Target: DUF1850 domain-containing protein (the sequence may be one domain of it)
Target sequence: MIGLCLMLAAGVNIVRLDLPDGRFGLRWVHSIEKVEWQEDWRADGTGLSLTLARIKGSGAGMEPPEGARLRDGWYEWRPGVPPLPRLILGRSDAVADHVLCIGGDCRPLWAYIAGTNPVTLEPCHAP
Starting binder, a 65-residue minibinder: MTEKEVALEAFYAFLIRMGVKISFKKAEKAFEKFLDFVGDKKDEIIKKGVGFDEYWDEIKKILKQ

Backbone model:
């Protein structure tokens, strides 16, 4: 079964999370415009795939890509990019953390791994 | 991985997440130009892997070059 591993940049495997259907979401807020972003991701044997991205409302300060469609107050698009072998998310005291959503349960990254250093996300298997 | 390599991968992922269609090699070139632009702030950006959304307008200009 494919899960999601969260670790620090030193390669230490700190947290292993089960993924229903290999799916997780990321939410974050633009640090200046305060516009919410949401991303739907899938983890599988090819890596991490960004399957859908959306921006709340007008997208002030951040222009959606060409082909984005307005749906229920969100601009949505399908990025169409190859899977990533890993996803590195930066952190600092100065910006709001990414929120990781699995099966409707949403928690900031710091709730899993304390501190302000980058977090690496990777697909991982049960041992 | 060095801190700079980590920050580069965070930058590349940021571009992908913003909908930019770009190779990793081209993203690396854009990252070097971005670090030059931010000057004194580059060490903090490299260490934390953040700040890309704050400079998105400038990053877009760099990507158009």

Structures and outcomes alike were computed, not measured; the binding effects reported here are plausible, but they remain predictions.

## Round 1: E9D/F14M/E54Y

The triple substitution E9D/F14M/E54Y came out far behind the starting design in the prediction, so the start remained the running best. In it, binder Glu9, on helix 1, formed a salt bridge with target Arg86 and packed against Ile88. Binder Phe14 only grazed target Trp28, and Glu54, in a loop, lay against target Ile32. The model found no trustworthy placement for the variant, so its contacts cannot be read and the blame cannot be divided among the three.

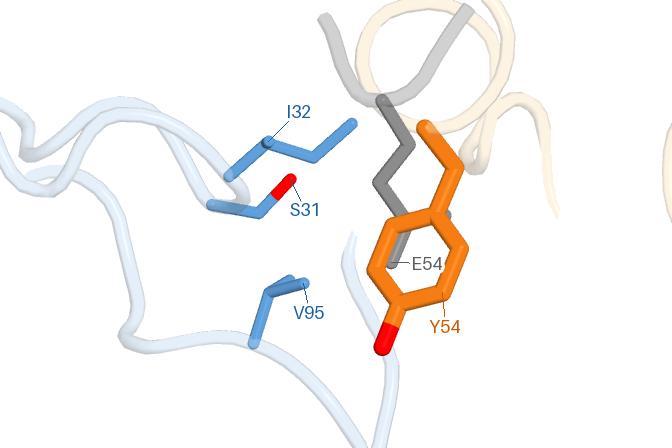
E54Y on the binder, with the old side chain in gray, the new one in orange and target residues Ser31, Ile32 and Val95 in blue. Each close-up shows one of several predicted models, with close polar atoms joined by dashes; the text counts only contacts that most of the models share.

## Round 2: A13M/K21Y/K48W

With A13M/K21Y/K48W, the design again came out far behind in the prediction, and the running best stood. Binder Lys48, at the helix 3 end of the interface, had paired backbone to backbone with target Arg91, while its side chain packed on Ser92 and Thr116 and hydrogen-bonded to Thr116. Ala13 and Lys21 made only marginal contacts. All three replacements were bulkier than Ala or less polar than Lys, which may have suited these places poorly, but no reliable docked model was available to show how.

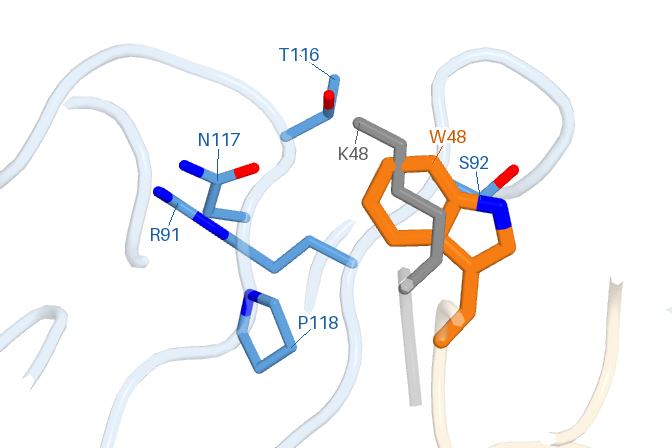
K48W on the binder, beside target residues Arg91, Ser92, Thr116, Asn117 and Pro118.

## Round 3: R17K

R17K, a single substitution in helix 1, came out far behind in the prediction and was not carried forward. Binder Arg17 had packed among target Glu39, Trp41 and Leu50, with a salt bridge to Glu39 and a hydrogen bond to His98. Lysine keeps the positive charge, so loss of charge cannot be the explanation. The variant gave no dependable pose, and the contacts leave the size of the drop unexplained.

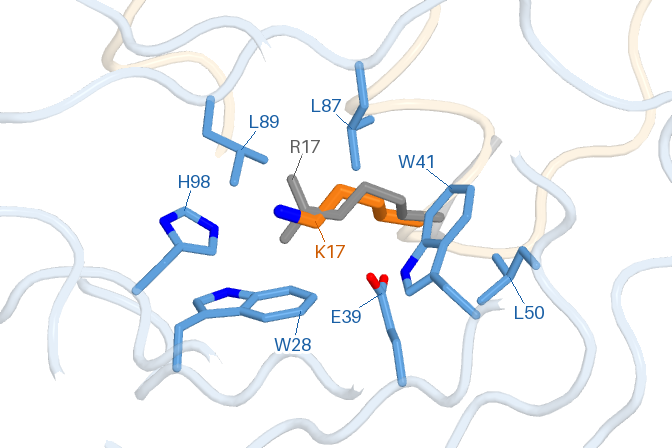
R17K on the binder, facing target residues Trp28, Glu39, Trp41, Leu50, Leu87, Leu89 and His98.

## Round 4: K21N/K48T/V50I

K21N/K48T/V50I came out ahead in the prediction and became the running best. At position 48, the binder's backbone pairing with target Arg91 and the packing on Ser92 survived, although lysine's contacts with Thr116 were lost. Ile50, in the following loop, kept valine's contacts with target Gly90 and Arg91 and added Val95, probably because it is the slightly larger nonpolar side chain. Asn21 stayed at the margin, near Gly80 and Val81. The gain belongs to the trio; no one member can claim it.

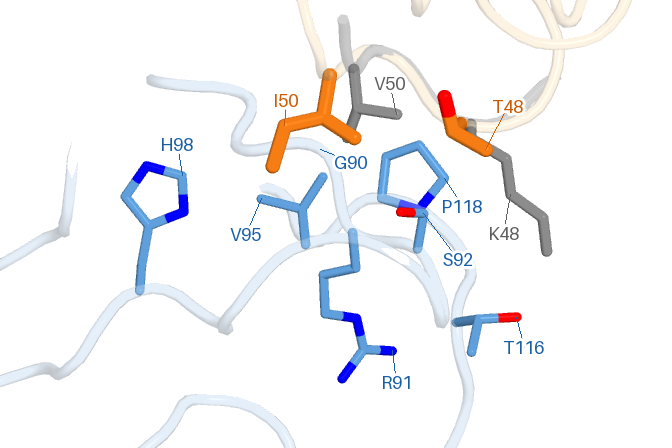
K48T and V50I on the binder, near target residues Gly90, Arg91, Ser92, Val95, His98, Thr116 and Pro118.

## Round 5: E9Y/R17A/D53R

The substitutions E9Y/R17A/D53R left the design far behind in the prediction, and the running best was kept. Before the change, binder Glu9 bridged to target Arg86 and Arg17 to Glu39, while the loop residue Asp53 packed on Trp28 and His30 and hydrogen-bonded to Ser31. The new residues removed two of these charges and reversed the third, a likely source of trouble. No convincing complex was modelled, however, and the three effects cannot be separated.

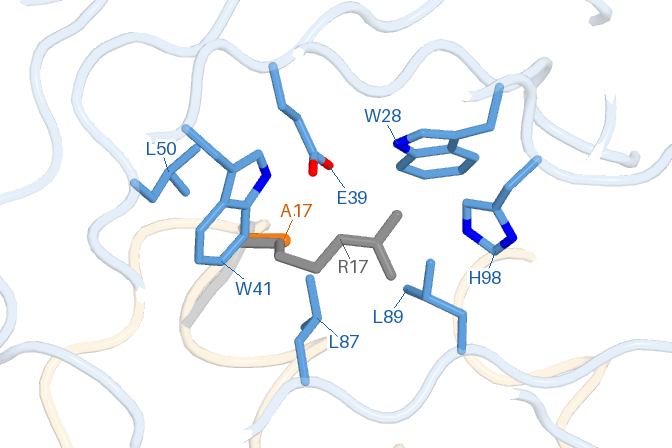
R17A laid onto the earlier design's pose, with target residues Trp28, Glu39, Trp41, Leu50, Leu87, Leu89 and His98.

## Round 6: T48Y

T48Y came out level with the running best in the prediction, and Thr48 stayed. The backbone pairing between binder position 48 and target Arg91 was unchanged. The tyrosine side chain reached further than threonine's, packing on Arg91 and Thr116 as well as Ser92. Its larger surface probably accounts for the added contacts, yet these brought no predicted advantage on their own.

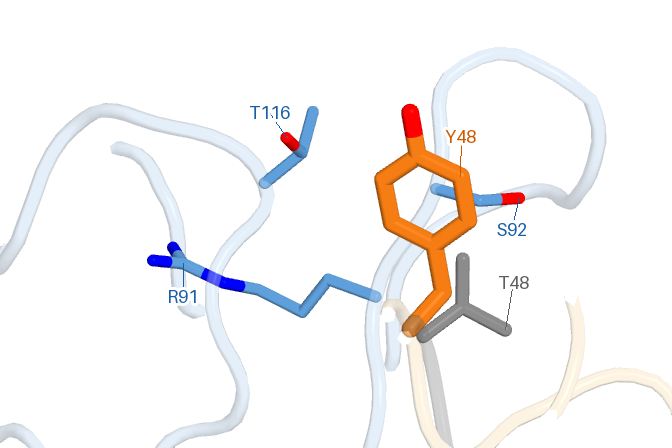
T48Y on the binder, against target residues Arg91, Ser92 and Thr116.

## Round 7: K26Q

K26Q, in helix 2 of the binder, also came out level in the prediction and was not adopted. Neither Lys26 nor Gln26 had a lasting contact with the target. Exchanging a charged side chain for a neutral polar one here probably mattered little because the position lies away from the interface.

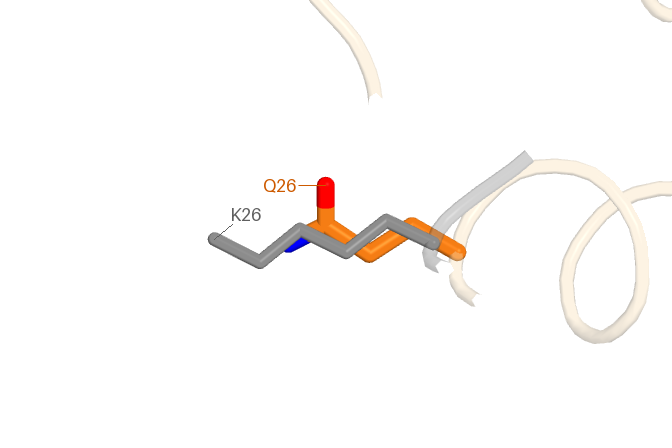
K26Q on the binder, with no target residue close enough to be drawn.

## Round 8: F14L/M18F/E54Q

F14L/M18F/E54Q came out behind in the prediction, by a plain rather than a large margin, and the running best was unchanged. On paper the contacts held up well. Binder Leu14 packed on target Trp28, which Phe14 had only grazed; Phe18 kept Met18's neighbors Trp37 and Met62 and added Trp28; Gln54 still rested on Ile32. The contacts therefore do not explain the loss, nor does the round show which substitution caused it.

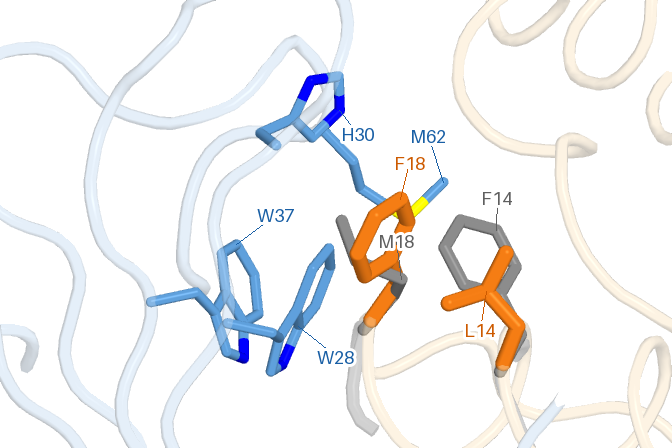
M18F and F14L on the binder, around target residues Trp28, His30, Trp37 and Met62.

## Round 9: W56Y

W56Y, in helix 4, came out level with the running best in the prediction, and Trp56 was retained. The binder's tryptophan had packed on target Met62, whereas the smaller tyrosine made no lasting contact. That the outcome held steady suggests this peripheral contact contributed little to the predicted binding.

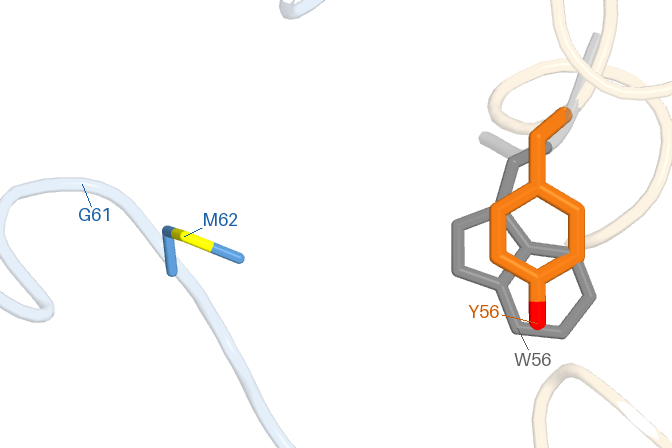
W56Y on the binder, near target residues Gly61 and Met62.

## Round 10: V6F

V6F, near the start of helix 1, came out far behind in the prediction and was dropped. Binder Val6 had packed on target Ile88 and Pro118. Phe6 kept Ile88, lost Pro118 and touched Ala9 instead. As this was the only substitution, the drop can be assigned to it; the aromatic ring was probably too large for the space valine had occupied.

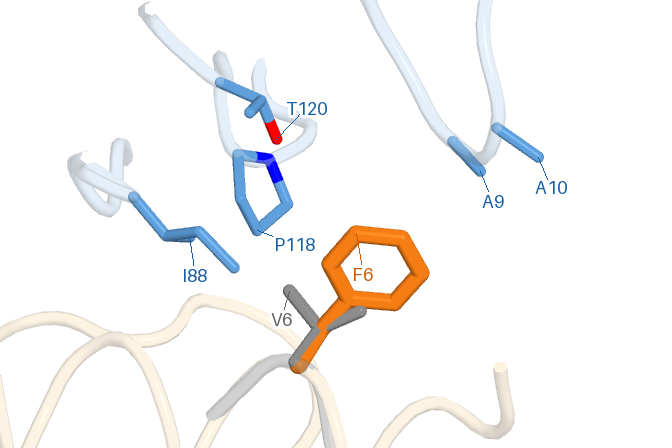
V6F on the binder, with target residues Ala9, Ala10, Ile88, Pro118 and Thr120.

## Round 11: R17M

R17M came out level in the prediction, so Arg17 stayed in the running best. The binder's methionine gave up the salt bridge to target Glu39, the hydrogen bond to His98 and the packing on Trp41 and Leu50. It still packed on Glu39 and gained Leu26, Trp28 and Leu89. Nearby, binder Ala13 picked up Leu87 and Met18 picked up His30, while Asp53 lost Trp28. Nonpolar packing may have made up for the lost polar contacts.

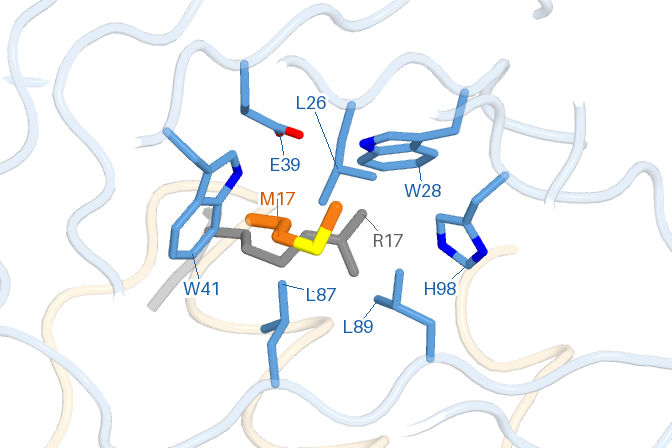
R17M on the binder, facing target residues Leu26, Trp28, Glu39, Trp41, Leu87, Leu89 and His98.

## Round 12: F14N

F14N came out far behind in the prediction, and Phe14 was kept. The phenylalanine had only skimmed target Trp28, and asparagine lost even that. Binder Arg17 moved into contact with Trp28, but Asp53 lost both its packing there and its side-chain hydrogen bond to the backbone of Ser31. A small polar group is probably a poor substitute for an aromatic one beside a tryptophan.

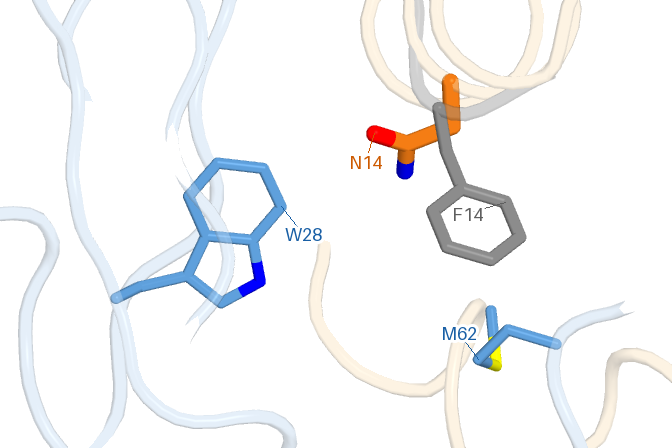
F14N on the binder, beside target residues Trp28 and Met62.

## Round 13: A13N

A13N came out ahead in the prediction and became the new running best. Binder Ala13, in the middle of helix 1, had just brushed target Leu87 and Ile88. Asn13 packed on Leu87, and its side chain hydrogen-bonded to the backbone of Ile88. Binder Glu9 also gained packing on Arg86. Since nothing else was substituted, the gain can be credited to asparagine, plausibly through the polar group that alanine lacks.

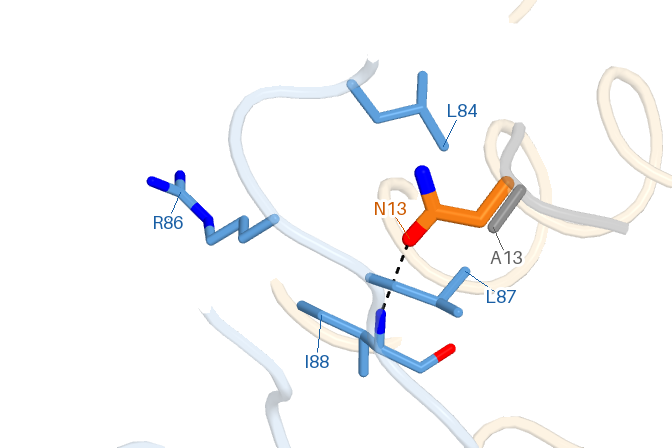
A13N on the binder, with target residues Leu84, Arg86, Leu87 and Ile88.

## Round 14: I16L

I16L came out level in the prediction, and Ile16 remained. The binder's isoleucine had packed on target Val81 and Leu84; leucine kept the first and lost the second. The two side chains are equally nonpolar and alike in size, which may be why the swap cost so little.

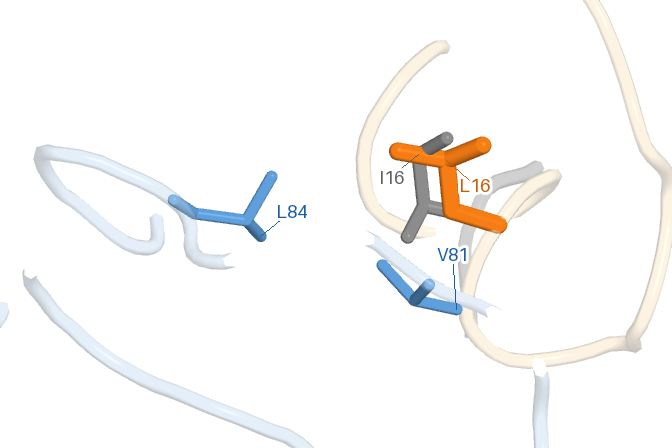
I16L on the binder, near target residues Val81 and Leu84.

## Round 15: V6E/T48Y/G49A

V6E/T48Y/G49A came out ahead in the prediction and replaced the running best. Binder Glu6 kept valine's contacts with target Ile88 and Pro118. Tyr48 held the backbone pairing with Arg91 and packed on Arg91, Ser92 and Thr116, while Ala49 packed on Pro118, which Gly49 had only approached. Ile50 traded Val95 for Ser92, Asn13 gained Leu84 and Phe14 settled on Trp28. The larger side chains at 48 and 49 may have helped by covering more of the target, but T48Y alone had been level in an earlier background, and the shares remain unresolved.

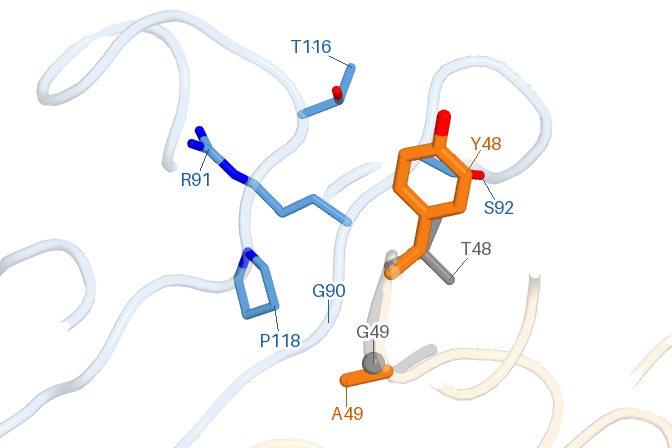
T48Y and G49A on the binder, along target residues Gly90, Arg91, Ser92, Thr116 and Pro118.

## Round 16: I16V

I16V came out level in the prediction and was not carried forward. Binder Val16 preserved the packing of Ile16 on both target Val81 and Leu84. Valine is one carbon smaller but just as nonpolar, so the site probably offered it much the same surroundings.

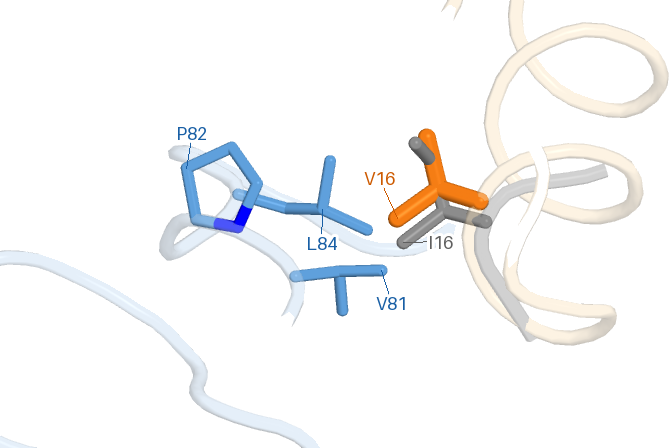
I16V on the binder, with target residues Val81, Pro82 and Leu84.

## Round 17: N13M/I16T/R17E

N13M/I16T/R17E came out far behind in the prediction, leaving the running best in place. At stake were binder Asn13's hydrogen bond to the backbone of target Ile88, Ile16's packing on Val81 and Leu84, and Arg17's salt bridge with Glu39. R17E would set one negative charge near another, a plausible cause of repulsion. Still, the model offered no reliable pose, and the three substitutions were not tested apart.

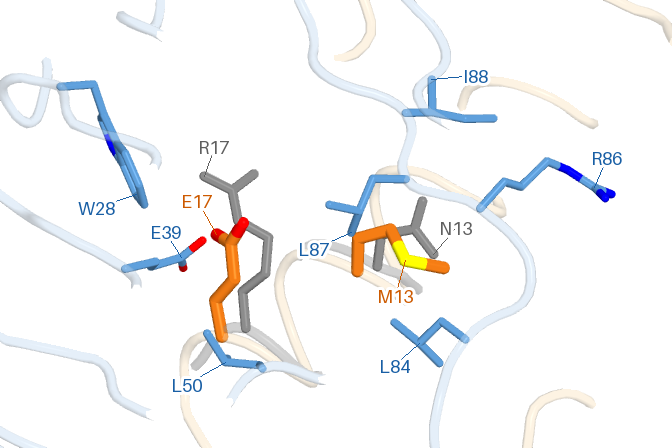
R17E and N13M on the binder, with target residues Trp28, Glu39, Leu50, Leu84, Arg86, Leu87 and Ile88.

## The final design

The best design overall was the one from round 15, which came out far ahead of the start in the prediction. It carries V6E/A13N/K21N/K48Y/G49A/V50I.

Final binder: MTEKEEALEAFYNFLIRMGVNISFKKAEKAFEKFLDFVGDKKDEIIKYAIGFDEYWDEIKKILKQ

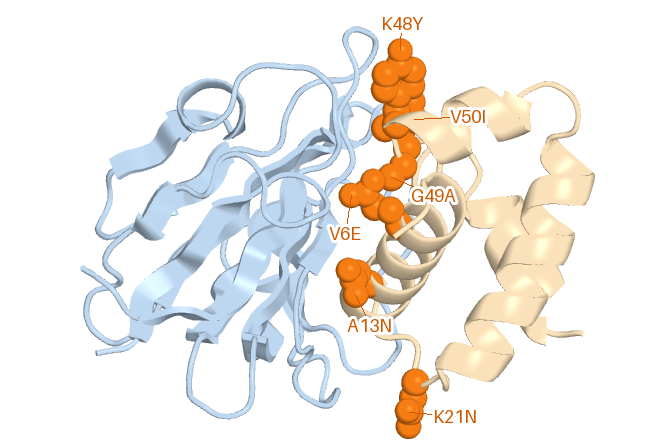
The whole final complex, with the target in pale blue, the binder in pale orange and the side chains that differ from the start as orange spheres.

## What this target wants from a binder

The predictions favor a helix 1 that mixes polar and nonpolar side chains. Position 13 has the clearest lesson: asparagine, able to hydrogen-bond to the backbone of target Ile88, improved on alanine by itself. Methionine there appeared only in combinations that fell far behind. Position 6 accepted valine, and glutamate within a successful trio, but not phenylalanine. Position 14 favors an aromatic side chain near target Trp28; asparagine is best avoided, and leucine and methionine were tried only in losing groups.

Position 17 wants a long side chain, though length is not enough: arginine and methionine were level, while lysine fell far behind. Alanine and glutamate failed in company. Position 16 needs a nonpolar side chain, with isoleucine, leucine and valine interchangeable. Glutamate at position 9, opposite target Arg86, is worth keeping, although its replacements were never tested alone.

Around the loop after helix 3, the predictions favor keeping the backbone pairing with target Arg91 and covering the neighboring surface, with tyrosine at 48, alanine at 49 and isoleucine at 50. These came from winning combinations, so their separate worth is uncertain. Asp53, which hydrogen-bonds to target Ser31, is a sensible residue to retain; arginine there was tried only in a failing trio.

Positions 26 and 56 tolerated the single changes tried and seem freer for other design needs.